Scientist: The target is a Bacteroidota cytochrome c (mono- and diheme variants), possibly just one domain: MKKIILTGVALSAALSFLAAQTKKPVAGSSVARGKKVYEQYCLTCHQVDGSGVPHLNPPLIKTTFVLGEKPALVQVILKGMQSSVPIDDEYYSNNMPPHNFLKDQEIADVLTYVRNNFGNKAGAVTAAEVKAIRAKN

The starting binder is this nanobody: EVQLVESGGGLVQAGGSLRLSCAASGSIDIYLDSRWYRQAPGKQRELVASINSRGITKYVDSVKGRFTISRDNAENTLYLQMNSLKPEDTAVYYCWDLILTYDIEPYWGQGTQVTVSS

Modelled complex:
Amino acid sequence: MKKIILTGVALSAALSFLAAQTKKPVAGSSVARGKKVYEQYCLTCHQVDGSGVPHLNPPLIKTTFVLGEKPALVQVILKGMQSSVPIDDEYYSNNMPPHNFLKDQEIADVLTYVRNNFGNKAGAVTAAEVKAIRAKN
Amino acid sequence: EVQLVESGGGLVQAGGSLRLSCAASGSIDIYLDSRWYRQAPGKQRELVASINSRGITKYVDSVKGRFTISRDNAENTLYLQMNSLKPEDTAVYYCWDLILTYDIEPYWGQGTQVTVSS
């Protein structure tokens, strides 16, 4: 009797755990694709939680850049950003290298992920918006 | 090339008002972060006020309630309205803009002198 009850509780917990895991990547197919781009190209500097590294690499959590103008964010990805540019009144010593080798859709997806992860809530970025900015370069 | 030119400085008696202007020229897409700094003789340059592209403003405590930063994007001009001026506000005032052209780059103006006599 007690072993059967424990087995039933464990099975229910396992099903709840599986349901929770399957819900996370559904925030949008753009967000799910963007997470993969982030893990491959961004995570090493900005960290798994978007916290960056104090004084070295800026955070992505609720910064004016991340929550602000989409054309500026797209240019940061395409052209990089020098350490002379402050982030919310702080300077970080590492330059961000350009990532213009990424496709328009990959840039749109990673920016959509960043703008809707780490506690951020902001509008999506589309491949058409990225294409338009890239064409100015 | 972007250039920033300040104007509106001068000599004013304590309690008076001045409005500083910072006119930007060149090919500007977006003003990301606009600021006024000041540097008094023998002191380090300090932030006075900032306004971002969303219109969010910040002020150093010593000027809150007396100074107002604003931007007119149609005129490409940043303003600092300075009311209830005090002798300790005497400084060279600099505008600073973080601007999207093709790149994101900061620009400085040349500075304008503000002198507040007692």

How does it sit?

Colleague: Every structure and binding effect here is computed, not measured. Numbering runs sequentially along each chain. The binder's CDR3 lays L98, L100 and I104 across target F65, P71, A72, Q75 and V85, with W96 against target P86. Binder I30, L32 and S53 gather around target E69, while D29, R35 and D103 form salt bridges with target K136, D89 and K79, respectively.

Scientist: Binder I99 has no stable contact, and P106 grazes target S84 and V85. Could you tell me whether I99L with P106E improves affinity?

Colleague: No, predicted affinity drops. Neither new residue holds a contact. Despite gains elsewhere, including a bridge from binder K58 to target D89, binder L32 and S53 let go of target E69. Either edit could be responsible. The starting design remains the template, our best so far.

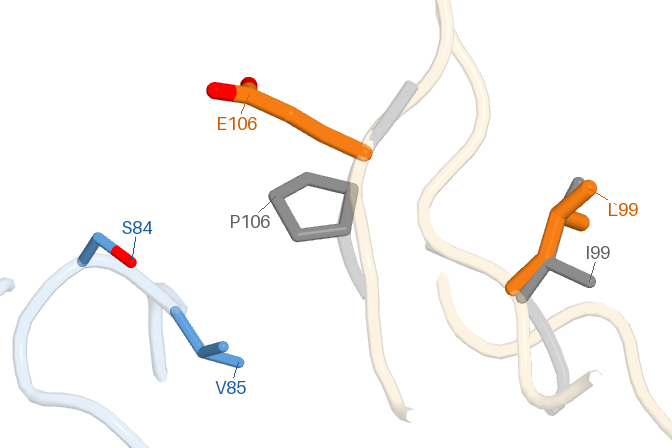
I99L and P106E with target S84 and V85; old side chains are gray, new ones orange and target residues blue. Each close-up shows one of several predicted models, with close polar atoms joined by dashes; the discussion ignores those that don't recur across predictions.

Scientist: Binder I30 rests on target E69 and P71. Hypothetically, would I30T leave the nanobody worse at holding its target, or better?

Colleague: Worse, by prediction. Threonine keeps E69 but misses P71, and binder S53 loses its hydrogen bond to E69. A smaller, more polar side chain probably covers the proline ring less well.

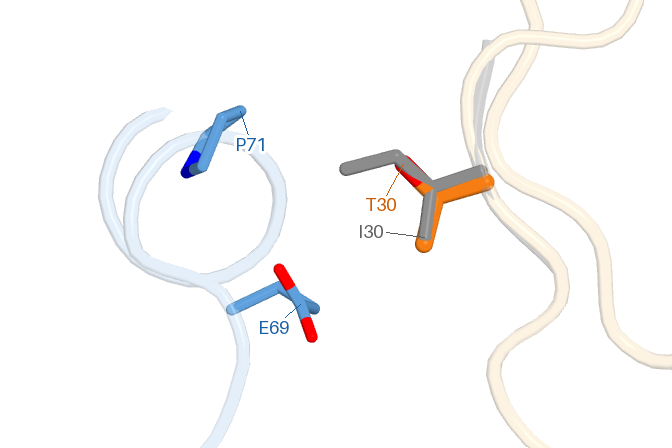
I30T with target E69 and P71.

Scientist: In CDR1, D29 pairs with target K136. With D29Y, would binding suffer?

Colleague: No, it is predicted to improve, and Y29 enters the template. Tyrosine lies against target P71 and K136, and binder L100 picks up target A72. Covering proline and lysine's carbon chain with a ring seems worth more than the salt bridge.

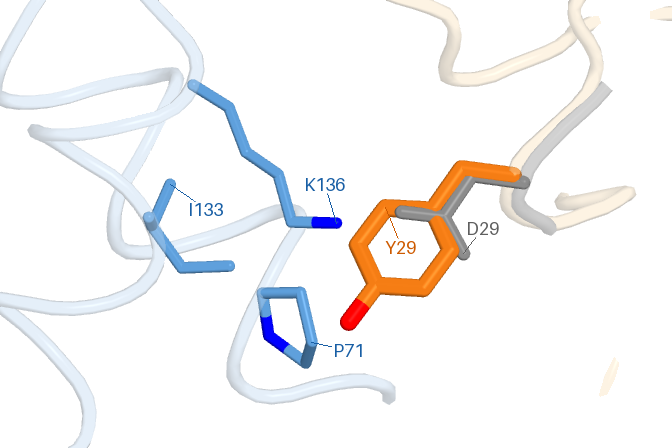
D29Y with target P71, I133 and K136.

Scientist: Back at binder I30, against target E69 and P71, how do you rate I30S for affinity?

Colleague: Strongly negative, the predictions say. Serine hydrogen-bonds to E69 but gives up the packing, and binder L32 and S53 lose E69. A polar bond apparently cannot replace isoleucine's nonpolar bulk.

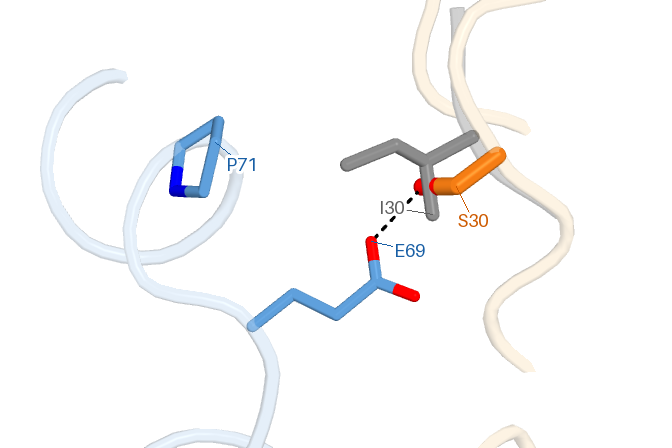
I30S with target E69 and P71.

Scientist: Does I30H, replacing that same contact with E69 and P71, improve affinity?

Colleague: No, predicted affinity falls sharply. The binder has no reliable placement, so contacts cannot explain it. Histidine's flat, polar ring may fit poorly where isoleucine sits.

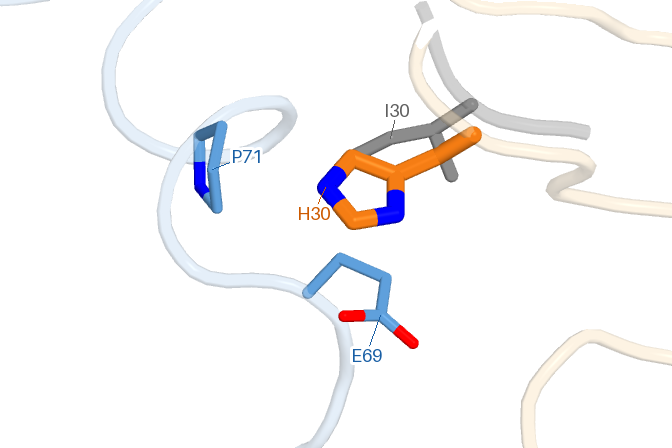
I30H with target E69 and P71.

Scientist: Binder Y29 lies on target P71 and K136. Hypothetically, is Y29A better or worse?

Colleague: Worse, as modelled. Alanine makes no lasting contact, and binder S53 loses target E69. This suggests that tyrosine contributes through its ring, beyond simply removing aspartate's charge.

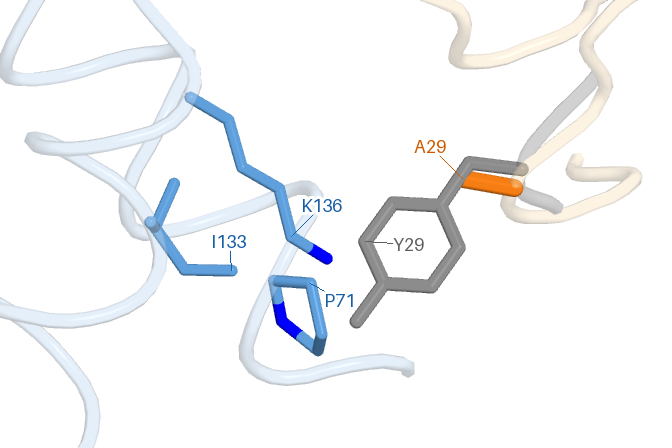
Y29A with target P71, I133 and K136.

Scientist: In CDR3, I104 nestles against target F65, A72 and V85. Would binding suffer with I104M?

Colleague: Yes, it is expected to. Methionine keeps F65 and A72 but loses V85. Its flexible, unbranched chain probably fills this hydrophobic patch less neatly.

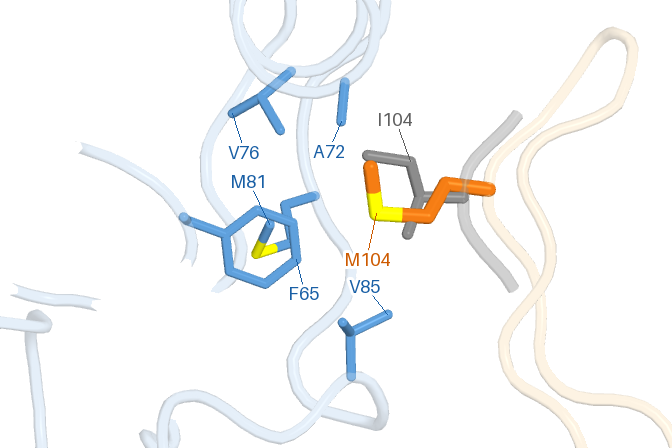
I104M with target F65, A72, V76, M81 and V85.

Scientist: Binder R35 bridges to target D89. Rate R35Y: positive, negative or null?

Colleague: Most likely negative, with a large predicted loss. No dependable pose emerges. Tyrosine cannot supply the positive charge that pairs with D89, which may be the cause.

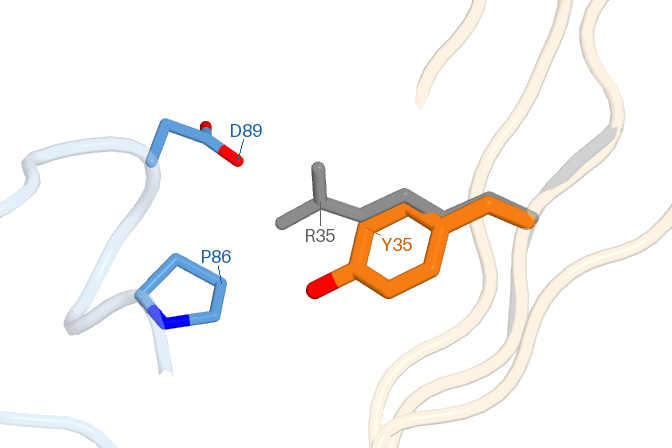
R35Y laid onto the earlier design's pose, with target P86 and D89.

Scientist: In the template, K58 of CDR2 also bridges to target D89. Can you tell me whether K58Y raises affinity?

Colleague: No, computed affinity drops. Tyrosine finds no steady partner. D89 appears to favor positively charged neighbors at both binder positions.

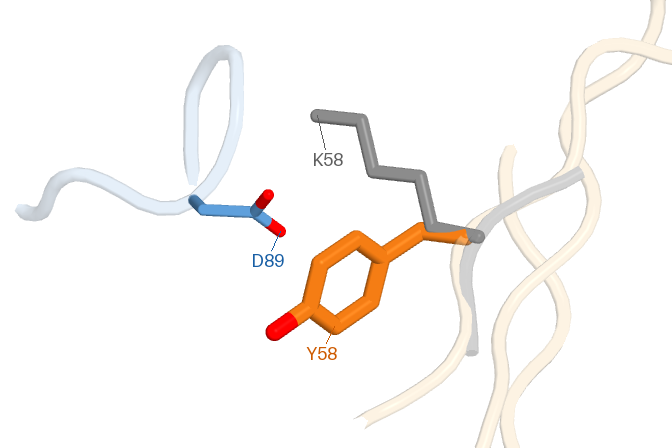
K58Y with target D89.

Scientist: Binder N52 brushes target T64, and L98 presses on target F65 and V85. Would N52Q with L98F be worse or better?

Colleague: Far worse, in the prediction, with no trustworthy placement to inspect. Phenylalanine might crowd the hydrophobic patch, but its effect cannot be separated from glutamine's.

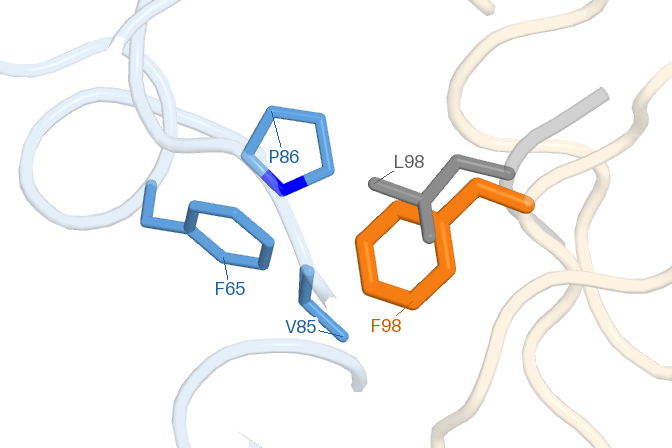
L98F with target F65, V85 and P86.

Scientist: S53 in CDR2 touches target E69 and hydrogen-bonds to it. Would S53G hurt binding?

Colleague: Yes, modelled binding weakens. Glycine only skims E69, and binder L32 loses that contact too. The serine hydroxyl probably helps hold the glutamate in place.

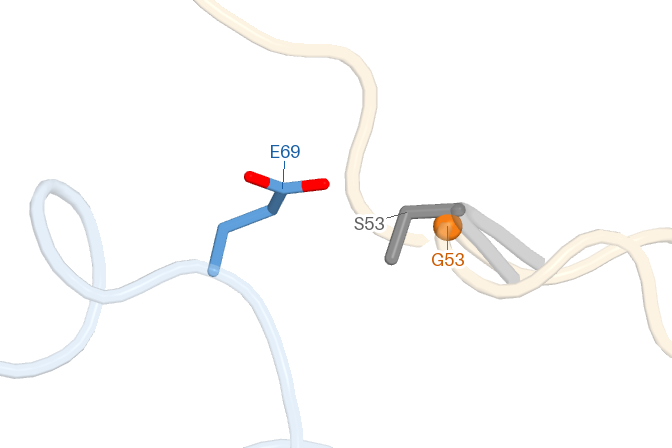
S53G with target E69.

Scientist: Binder R54 grazes target L67, while I104 meets target F65, A72 and V85. How do you rate R54K with I104Y?

Colleague: Strongly negative for predicted affinity. The pose is too uncertain to read. Tyrosine may be too bulky for that patch, though R54K could share the blame.

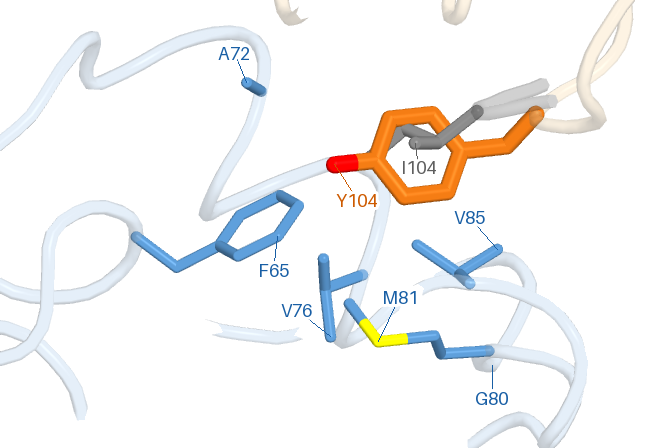
I104Y with target F65, A72, V76, G80, M81 and V85.

Scientist: In CDR3, Y102 makes backbone hydrogen bonds to target Q75 and K79, and D103 leans on K79 and forms a salt bridge. Does Y102R with D103R improve affinity?

Colleague: Yes, predicted affinity rises, and both join the template. R102 keeps the backbone bond to Q75, and R103 lies along K79. Yet the polar bonds to K79 disappear, and binder L98 loses target F65. The contacts don't explain the gain, and neither edit can be credited alone.

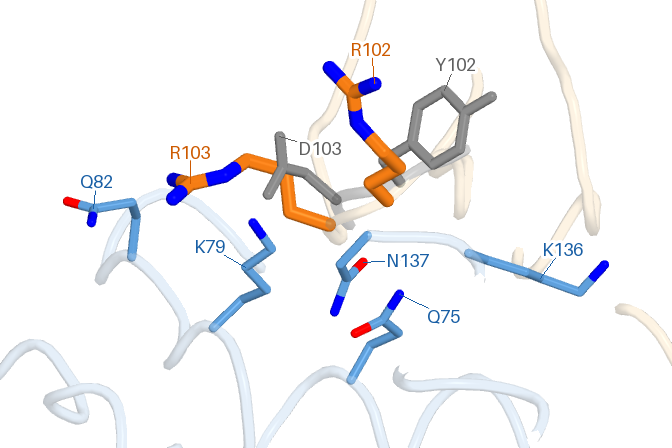
Y102R and D103R with target Q75, K79, Q82, K136 and N137.

Scientist: L32 in CDR1 sits against target E69 and A72. Would the L32V variant grip the target more tightly or more loosely?

Colleague: Much more loosely, as computed. Valine touches target F65 instead, and binder I104 loses target V85, although binder Y29 gains a hydrogen bond to target K136 and L98 regains F65. Leucine's extra reach may be needed to seat the binder.

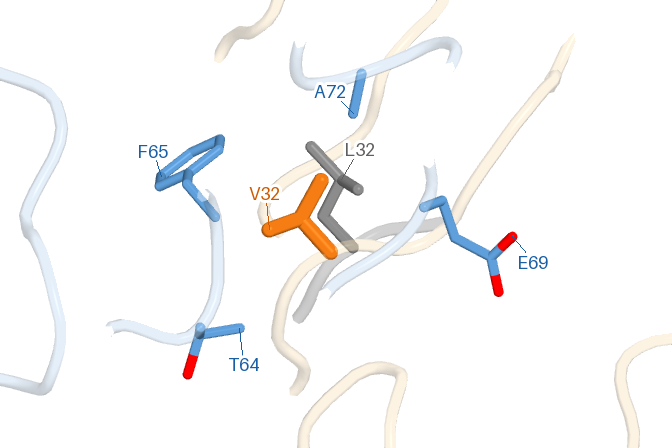
L32V with target T64, F65, E69 and A72.

Scientist: Binder R102 bonds through its backbone to target Q75. Would binding suffer with R102K?

Colleague: No, it is predicted to hold about steady, so the template keeps arginine. Lysine retains that bond and touches target N137, while binder Y29 loses a contact with target I133. A backbone bond plausibly tolerates either long, positive side chain.

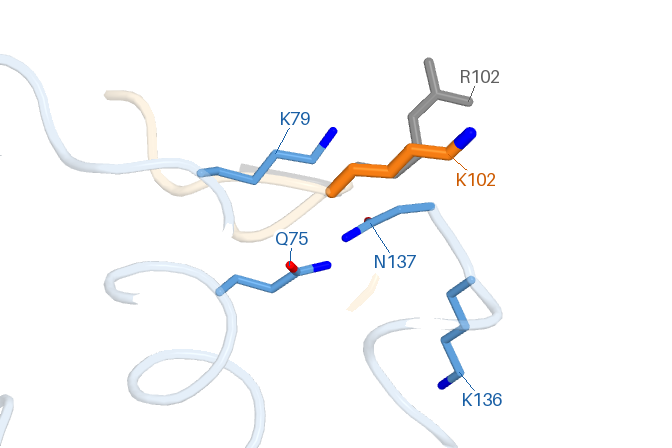
R102K with target Q75, K79, K136 and N137.

Scientist: With binder I104 still on target F65, A72 and V85, how does I104V rate?

Colleague: Positive, going by the predictions, and it enters the template. Valine keeps the same partners, and binder L98 regains F65. Staying branched while shedding a carbon may leave room for that leucine.

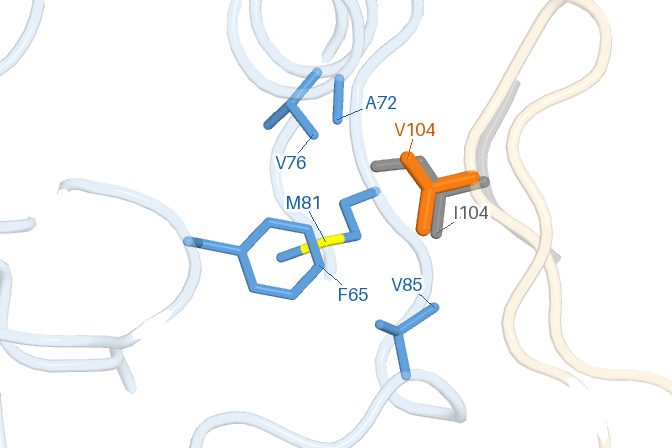
I104V with target F65, A72, V76, M81 and V85.

Scientist: Which design is best overall?

Colleague: The one carrying D29Y, Y102R, D103R and I104V. It is predicted to bind far better than the start, with moderate confidence in its interface. Its sequence is: EVQLVESGGGLVQAGGSLRLSCAASGSIYIYLDSRWYRQAPGKQRELVASINSRGITKYVDSVKGRFTISRDNAENTLYLQMNSLKPEDTAVYYCWDLILTRRVEPYWGQGTQVTVSS

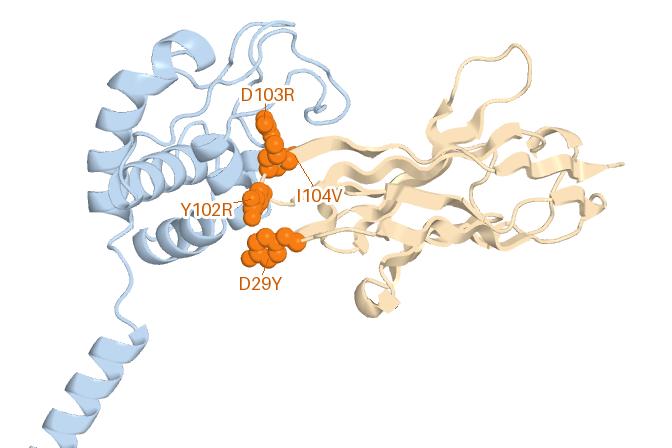
The final complex, with the target pale blue, the binder pale orange and side chains that differ from the start as orange spheres.

Scientist: So what does this target want from a binder?

Colleague: The predictions favor closely fitted nonpolar packing, supported by polar anchors. Target P71 and K136 suit an aromatic ring at binder position 29. Around target E69, keep binder I30 and L32 for their aliphatic reach and S53 for its hydroxyl. The target's F65, A72 and V85 patch favors a compact, branched valine at binder 104, alongside L98. Target D89 favors positive charges at binder 35 and 58. Arginines at binder 102 and 103 are favored as a pair, with lysine about as good at 102.

The predictions argue against polar replacements at binder 30, shrinking 29, 32 or 53, trading the charges at 35 or 58 for tyrosine, and methionine at 104. Aromatic rings at 98 or 104 also look risky, though that evidence comes only from paired edits.